# An antibody against the strands and loop of UPF0325 protein VFMJ11_2099

This site on the *Aliivibrio fischeri* UPF0325 protein VFMJ11_2099 posed a mixed chemical problem. A loop offered a leucine and a phenylalanine, which tend to leave water readily, beside strands rich in lysine and arginine, whose charges are costly to bury. An antibody Fv had to accommodate both.

Target sequence: MYPHLVSLGISEPEKIERYSLRQEAHKDILKIYFSKQKGELFAKSVKFKYPRQVKNVLVDSGSHRYKETTEINRNLTLIIDELNKITRPEKETPTDVKKKILKDLRHLEKVVASKIEEIEKDLEKL

Starting antibody: VH: QITLKESGPTLVKPTQTLTLTCTFSGFSLSVSYVSVSWIRQPPGKALEWLALIKADDQKGNNPSLKSRLTVTKDTSKNQVVLTMTNMDPVDTATYYCARMNEDPSYDYWGQGTLVTVSS VL: DIQMTQSPSSLSTSVGDRVTITCRASQGDFDNLAWYQQKPGKAPKLLIYEADFLQSGVASRFSGSGSGTDFTFTISSLQPEDVATYFCQQAYGSTVTFGQGTKLEIK

Co-folded model of the target and the binder:
């Protein structure tokens, strides 16, 4: 179920083959390409323009310094998430699970190292 | 910088075969959604699409002319070649090559070459 | 297969006037229509793609609208340099089709 794509008027999201996203001036341009039928030269496609929003982001709380930045439209982010589910060539595989496990192990290693340092400092007080 | 340029004869006789070469630079026919077309325009008249060729060698031809048209490419030379058989005075036109992007639209055109067909 | 009917075939109007040109496709389910400007002796220049998107570097007085089979091209305020022939183009299925063109002149 792809409610955000359906809200754009795309009645058959399963026919989406790929998309492109580019920035022109102050807009993000999303183009969605549908699979071709046999013998067709041109993929059917639709294009959407999303204005970026200006947002001030705190970059140094000690000096209260802000940096002006532009932020991608929230609805576009949701649409991209659905598009990625459709167009990604791989589902989770045994290799993907292995990568996740290794990433979790490396995170755990960092946490353990941090805890060891804390314990070493506590032992020095004795 | 993207450019295209047509080359070939400017005068042919009726029944002869026309061969035109489009030499381009600044892009490659390496992606499936980019193509090069041949388009002609008789003096003072509408544009008429003739043919196209894509990176994967997929080809398209104007159905009314398909028996007369052959389009090929040489990717090592960045060239696309149009061959049109059995030329007739009604085929007198300016012949363009143009790049079609993924939109799809013709964002870059050659300057065109006038081909006159007469005895 | 696809027929593109463009109206009017010619138009003569004054600097500053609003110009409207229409293009009708015999078939179409998507907004894949482009508009081109062609001056005498020159190759066409892309103005509008995907029915209503302005090509980079094109003046904002040019615009497009429409969907499906009926499309409109507008010049909001005609300038002397806009004297040209304008035509639409669609790439659909296995063919590319151009409208017959609209010759725009200044009175």
């Amino acid at each position: 179920m792809y409610p955000h794509l359906v809200s754009l008027g795309i009645s058959e999201p399963e026919k989406i083959e790929r998309y492109s996203l580019r920035q022109e001036a102050h807009k993000d341009i999303l183009k969605i390409y549908f699979s071709k039928q046999k013998g067709e030269l041109f993929a059917k496609s639709v294009k959407f323009k999303y204005p970026r929003q200006v947002k001030n982001v705190l970059v140094d709380s000690g000096s209260h310094r802000y940096k002006e930045t532009t932020e991608i439209n929230r609805n576009l982010t949701l649409i991209i998430d659905e598009l990625n589910k459709i167009t990604r060539p791989e589902k989770e595989t045994p290799t993907d699970v292995k990568k996740k496990i290794l990433k979790d192990l490396r995170h755990l290693e960092k946490v353990v190292a941090s805890k060891i340092e804390e314990i070493e400092k506590d032992l020095e007080k004795l | 910088q993207i450019t295209l340029k047509e080359s070939g004869p400017t005068l042919v006789k009726p029944t002869q075969t026309l061969t035109l070469t489009c030499t381009f630079s600044g892009f490659s026919l390496s992606v499936s959604y980019v193509s090069v077309s041949w388009i002609r325009q008789p003096p003072g008249k509408a544009l008429e699409w003739l043919a196209l060729i894509k990176a994967d060698d997929q080809k398209g031809n104007n159905p009314s002319l398909k028996s007369r048209l052959t389009v090929t490419k040489d990717t090592s030379k960045n060239q696309v070649v149009l061959t049109m058989t059995n030329m007739d005075p009604v085929d007198t036109a300016t012949y363009y090559c143009a790049r079609m992007n993924e939109d799809p639209s013709y964002d870059y055109w050659g300057q065109g070459t006038l081909v006159t067909v007469s005895s | 297969d696809i027929q593109m009917t463009q109206s009017p075939s010619s138009l003569s109007t004054s600097v500053g006037d609003r110009v409207t040109i229409t293009c009708r496709a015999s078939q179409g389910d998507f907004d894949n229509l482009a508009w081109y400007q062609q001056k005498p002796g020159k190759a066409p220049k892309l103005l509008i793609y995907e029915a209503d998107f302005l090509q980079s570097g094109v003046a904002s007085r040019f615009s497009g609208s429409g969907s499906g089979t009926d499309f409109t091209f507008t010049i909001s305020s005609l300038q002397p340099e806009d004297v040209a022939t304008y035509f639409c183009q669609q790439a659909y299925g296995s063919t590319v089709t151009f409208g017959q063109g609209t010759k725009l002149e200044i009175k």

All structures and outcomes here were predicted computationally, and none was checked by experiment. Numbering runs sequentially along each chain. Each variant carried one replacement and was compared with its parent, the best design up to that point.

## The target's hydrophobic loop and its surroundings

With light-chain N32W in place, the antibody was predicted to roughly match the parent. This CDR-L1 asparagine had only grazed target A43 and S45, whereas tryptophan lay against target F42, A43 and K44. Light-chain G93 lost its backbone hydrogen bond to target F42, which may have offset the added packing.

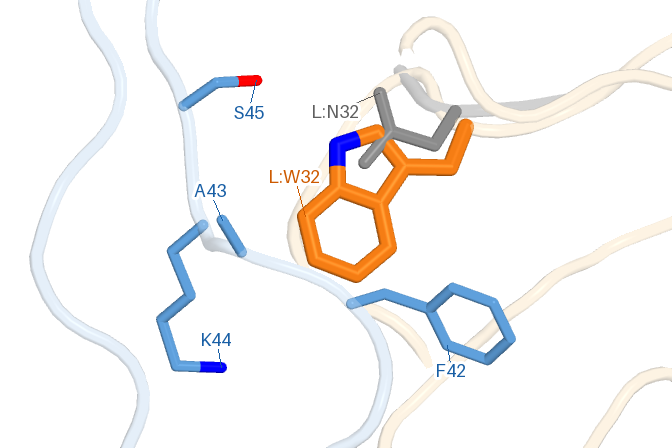
Light-chain N32W is shown with the old side chain in gray, the new one in orange and target F42, A43, K44 and S45 in blue. Each close-up shows one of several predicted models, with close polar atoms joined by dashes; only those that persist from model to model count as bonds in the text.

Light-chain A91I weakened predicted affinity. Both side chains met target F42 from CDR-L3, but with isoleucine the pose shifted, and target L41 lost its contact with heavy-chain L52 and its backbone hydrogen bond to light-chain G93. The bulkier residue probably displaced the loop, and new contacts elsewhere did not appear to compensate.

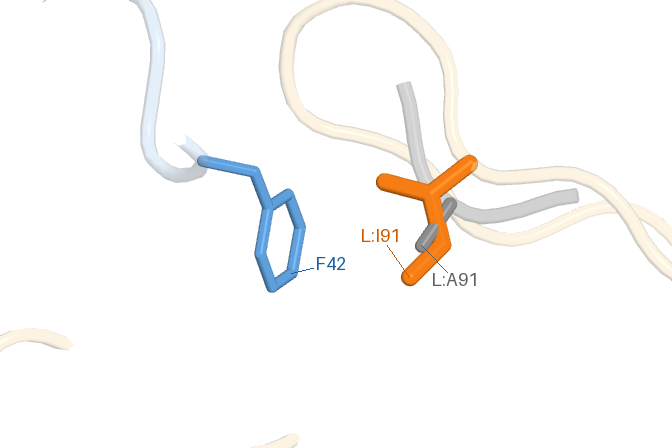
Light-chain A91I is shown beside target F42.

The heavy-chain E102D replacement was about neutral for modelled binding. The shorter acid in CDR-H3 kept the salt bridge to target R18, added hydrogen bonds to target K31 and Y33, and rested against the latter. A richer set of contacts did not amount to a better design.

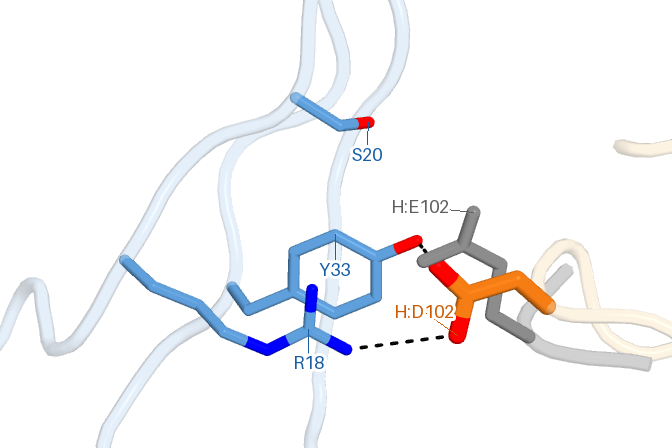
Heavy-chain E102D is shown with target R18, S20 and Y33.

The heavy-chain Q58D variant's computed affinity probably stayed level with the parent's. In CDR-H2, a hydrogen bond to target K36 became a salt bridge, and contact with target L41 remained. The shorter side chain lost glutamine's hydrogen bond to the backbone of target E40, plausibly making an even trade.

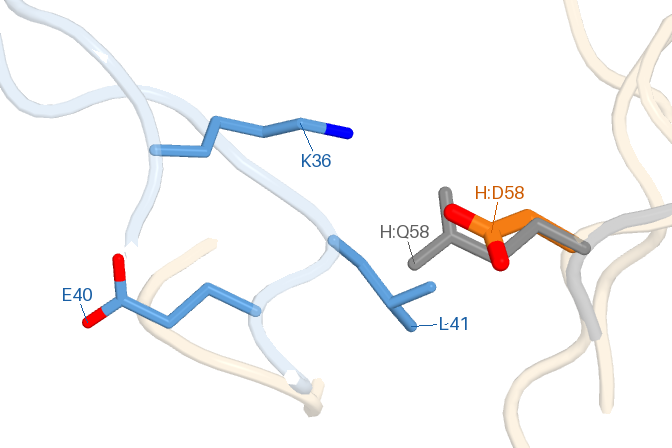
Heavy-chain Q58D is shown with target K36, E40 and L41.

Carrying light-chain A91V, the antibody performed about as well as the parent in the predictions. Valine touched target F42 as alanine had, although the pose moved and light-chain G93 and V96 lost their contacts with that residue. Taken with isoleucine, this suggested room for only a little extra bulk.

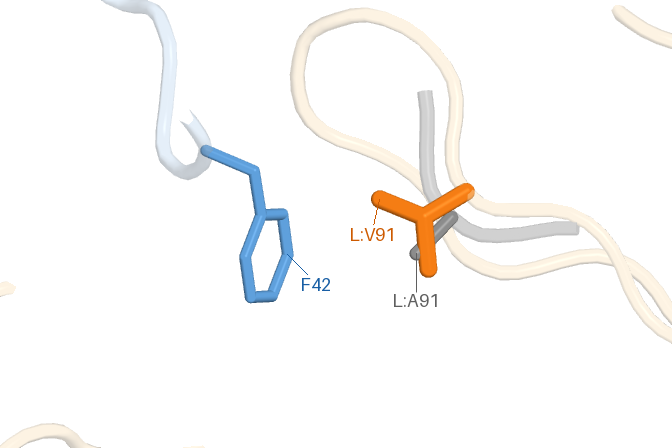
Light-chain A91V is shown next to target F42.

Heavy-chain L52Y greatly weakened predicted affinity. The CDR-H2 leucine had nestled against target L41 and F42. With tyrosine, the complex could not be modelled reliably, so its contacts were unknown. A long, rigid ring with a polar tip may not have fitted the space that leucine filled.

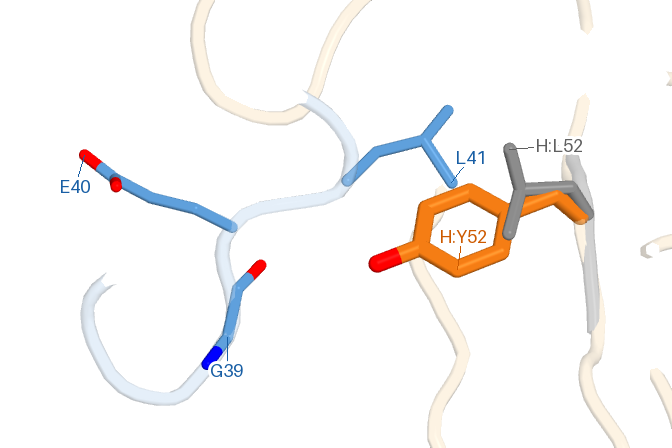
Heavy-chain L52Y is shown with target G39, E40 and L41, the old binder overlaid on the new pose.

The light-chain G93L replacement made little difference to computed binding. Leucine retained this CDR-L3 position's backbone hydrogen bonds to target L41 and F42 and also reached target K44. The pose shifted, however, and light-chain F53 lost touch with target K47 and K49. Glycine itself seemed unnecessary for the backbone pairing.

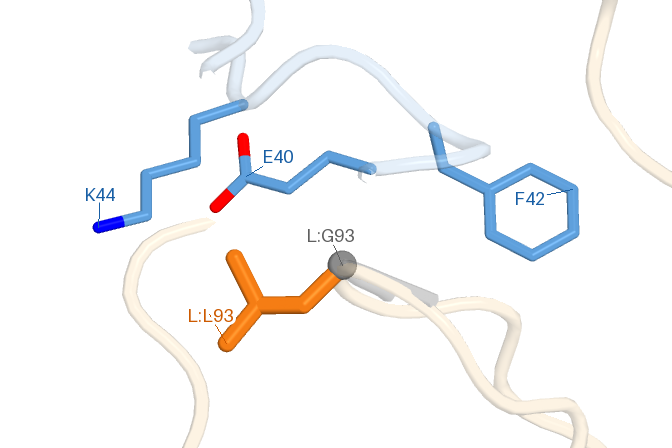
Light-chain G93L is shown with target E40, F42 and K44.

The light-chain F30L variant's affinity was expected to stay near the parent's. Phenylalanine in CDR-L1 had leaned on target K44, while leucine found no lasting partner, suggesting that the ring's contact was worth little. The starting antibody remained the parent.

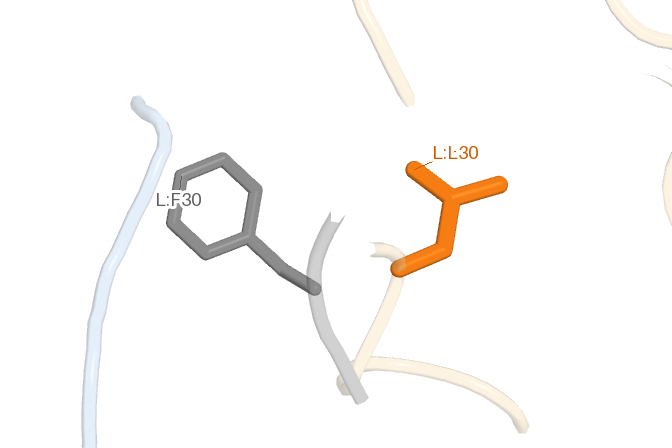
Light-chain F30L is shown with no target residue close enough to be drawn.

## CDR-L2, CDR-H3 and the target's strands

With light-chain F53D in place, the antibody was predicted to outperform the parent. The CDR-L2 phenylalanine had rested against target K47 and K49 without balancing their charges. Aspartate formed salt bridges with both and with target R22, though it also sat near the like-charged target E24. Better charge matching, removal of the bulky ring, or both could have explained the gain. This variant became the parent.

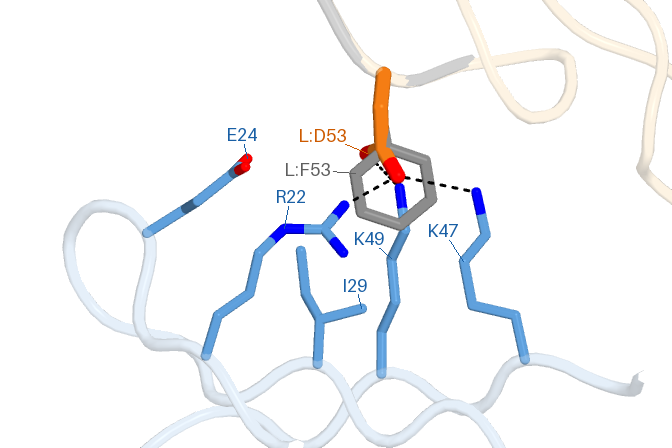
Light-chain F53D is shown with target R22, E24, K47 and K49.

Heavy-chain E102D, repeated on the new parent, left predicted affinity essentially as it was. Aspartate again preserved the salt bridge to target R18 and added a hydrogen bond and packing with target Y33. Either acid appeared to serve here.

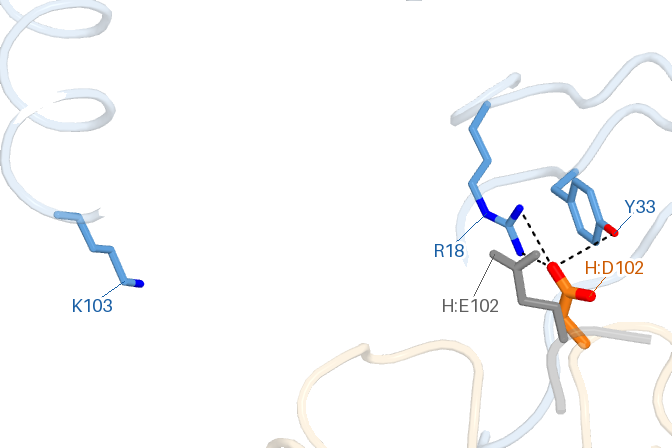
Heavy-chain E102D is shown with target R18, Y33 and K103.

The light-chain E50Q replacement was roughly neutral for modelled binding. This CDR-L2 glutamate had formed salt bridges with target R22, K31 and K47. Glutamine, similar in shape but uncharged, hydrogen-bonded to the arginine and kept both the packing against the lysines and a backbone hydrogen bond to target K47. In this parent, those contacts apparently sufficed.

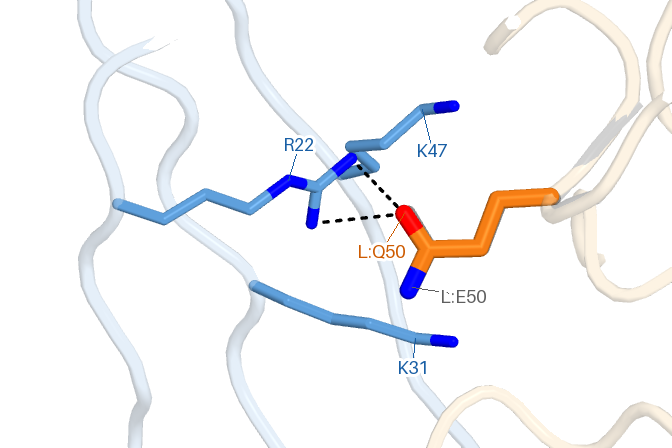
Light-chain E50Q is shown with target R22, K31 and K47.

The heavy-chain M100I variant's computed affinity probably remained level with the parent's. Like methionine, the branched isoleucine met target F42 from CDR-H3, so either seemed an adequate hydrophobic partner. Nearby, heavy-chain E102 lost its salt bridge to target R18, while heavy-chain Y33 gained contacts with target I101 and L102.

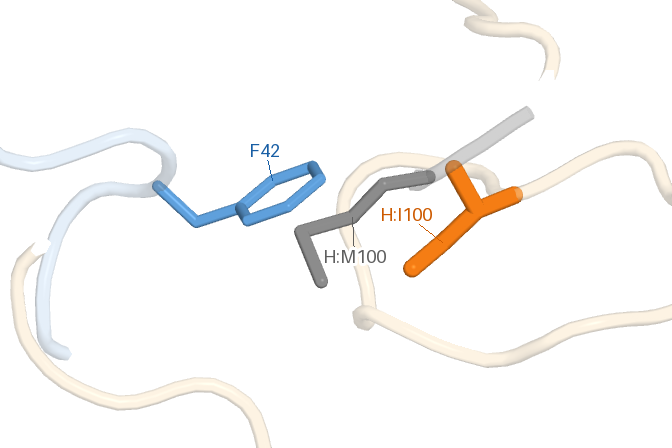
Heavy-chain M100I is shown beside target F42.

## Across the light-chain loops

With light-chain F30D, the antibody slightly outperformed the parent in the predictions. In this parent, the CDR-L1 phenylalanine had no stable hold on the target. Aspartate settled against target S45 and hydrogen-bonded to its backbone. Leucine, which had earlier made no difference, cannot form such a side-chain bond, so the polar contact plausibly supplied the small gain. Light-chain F30D/F53D became the parent.

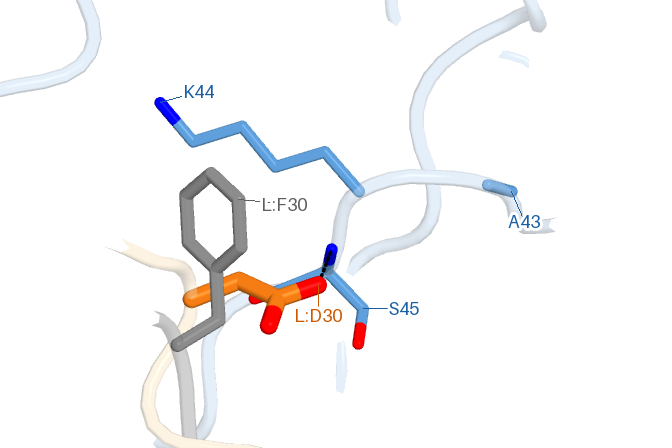
Light-chain F30D is shown with target A43, K44 and S45.

Light-chain D53R lowered predicted affinity. Arginine gained a salt bridge to target E24 and a hydrogen bond to target H107, but gave up aspartate's salt bridges and brought positive charge close to target R22. Light-chain E50 also lost its salt bridge to target K47. A large cation probably suited this basic patch poorly.

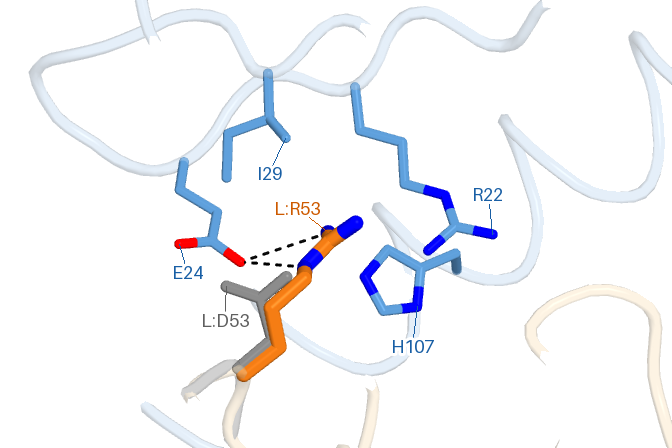
Light-chain D53R is shown with target R22, E24, I29 and H107.

The light-chain E50Q replacement, repeated on the current parent, hurt modelled binding. As before, the salt bridges to target R22, K31 and K47 gave way to a hydrogen bond with the arginine. This time, hydrogen bonds from light-chain N32 to target S45 and from light-chain S94 to the backbone of target G39 also disappeared. The two parents differed only at light-chain position 30, so the value of this charge seemed to depend on how CDR-L1 sat.

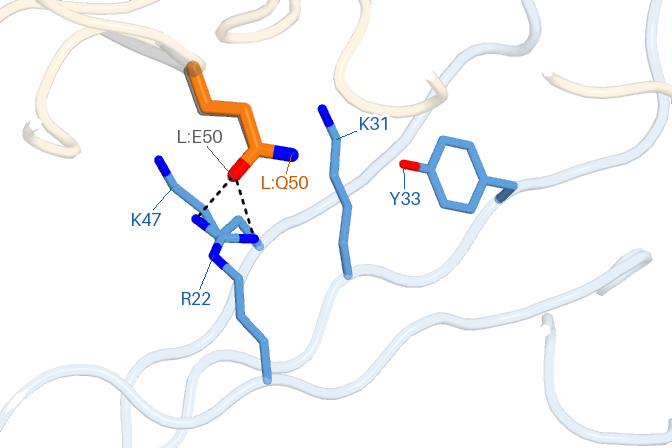
Light-chain E50Q is shown with target R22, K31, Y33 and K47.

The light-chain T95F variant's affinity was expected to stay about level with the parent's. Threonine in CDR-L3 had only brushed target F42, and the much larger phenylalanine did no more. Contacts gained elsewhere, including those between light-chain Y49 and target R22, brought no clear benefit.

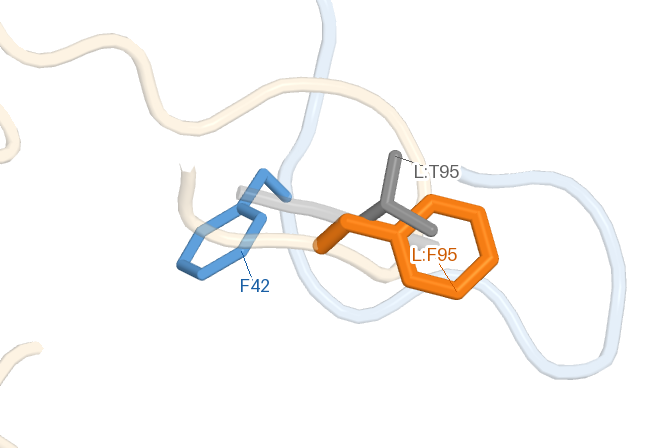
Light-chain T95F is shown near target F42.

With light-chain D53A in place, the antibody was predicted to outperform the parent. Alanine gave up the salt bridges to target R22, K47 and K49 and made only glancing contact with target R22 and E24, so its own contacts did not explain the gain. It may have helped by removing repulsion from target E24 and the cost of stripping water from aspartate. Because aspartate had beaten both phenylalanine and arginine, a preference for small size fitted every result here. The replacement was kept.

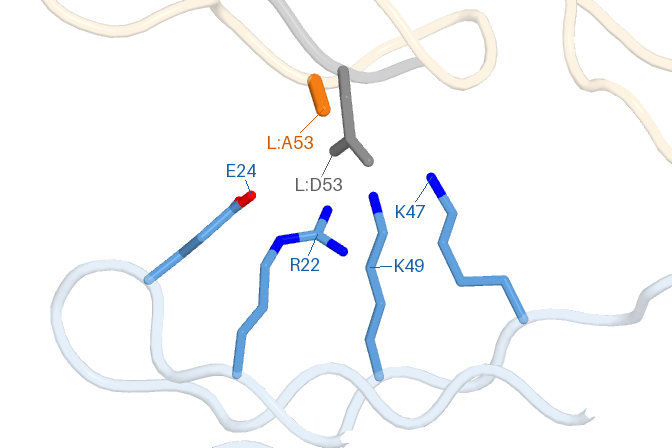
Light-chain D53A is shown with target R22, E24, K47 and K49.

## The whole interface

The best design overall carried light-chain F30D/F53A and an unchanged heavy chain. It was predicted to bind far better than the starting antibody, with moderate confidence in the modelled interface.

Final antibody: VH: QITLKESGPTLVKPTQTLTLTCTFSGFSLSVSYVSVSWIRQPPGKALEWLALIKADDQKGNNPSLKSRLTVTKDTSKNQVVLTMTNMDPVDTATYYCARMNEDPSYDYWGQGTLVTVSS VL: DIQMTQSPSSLSTSVGDRVTITCRASQGDDDNLAWYQQKPGKAPKLLIYEADALQSGVASRFSGSGSGTDFTFTISSLQPEDVATYFCQQAYGSTVTFGQGTKLEIK

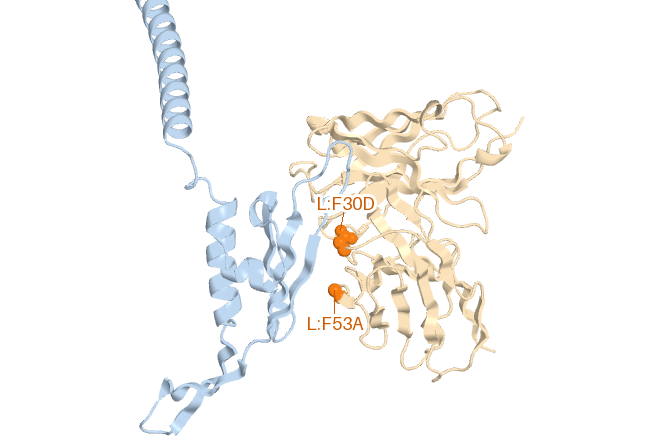
The final complex is shown with the target in pale blue, the antibody in pale orange and the side chains that differ from the start as orange spheres.

The predictions favored a closely fitted hydrophobic cradle for target L41 and F42. Heavy-chain L52, M100 and P104 and light-chain A91 and V96 surrounded the phenylalanine, while light-chain G93 paired with the loop's backbone. Modest aliphatic exchanges were tolerated at heavy-chain 100 and light-chain 91, but no added bulk around this loop improved predicted binding.

Along the basic strands, the favored design used well-placed acids. Heavy-chain E102, where aspartate served about equally, paired with target R18. Light-chain E50 paired with target R22, K31 and K47, and light-chain D52, which was never varied, with target K47 and K49. Aspartate at light-chain 30 was slightly favored, whereas light-chain 53 did best with a small, neutral side chain, even at the cost of salt bridges.

The predictions argued against tyrosine at heavy-chain 52, isoleucine at light-chain 91, a bulky aromatic or positive residue at light-chain 53, and removing the charge of light-chain E50 once light-chain D30 was present.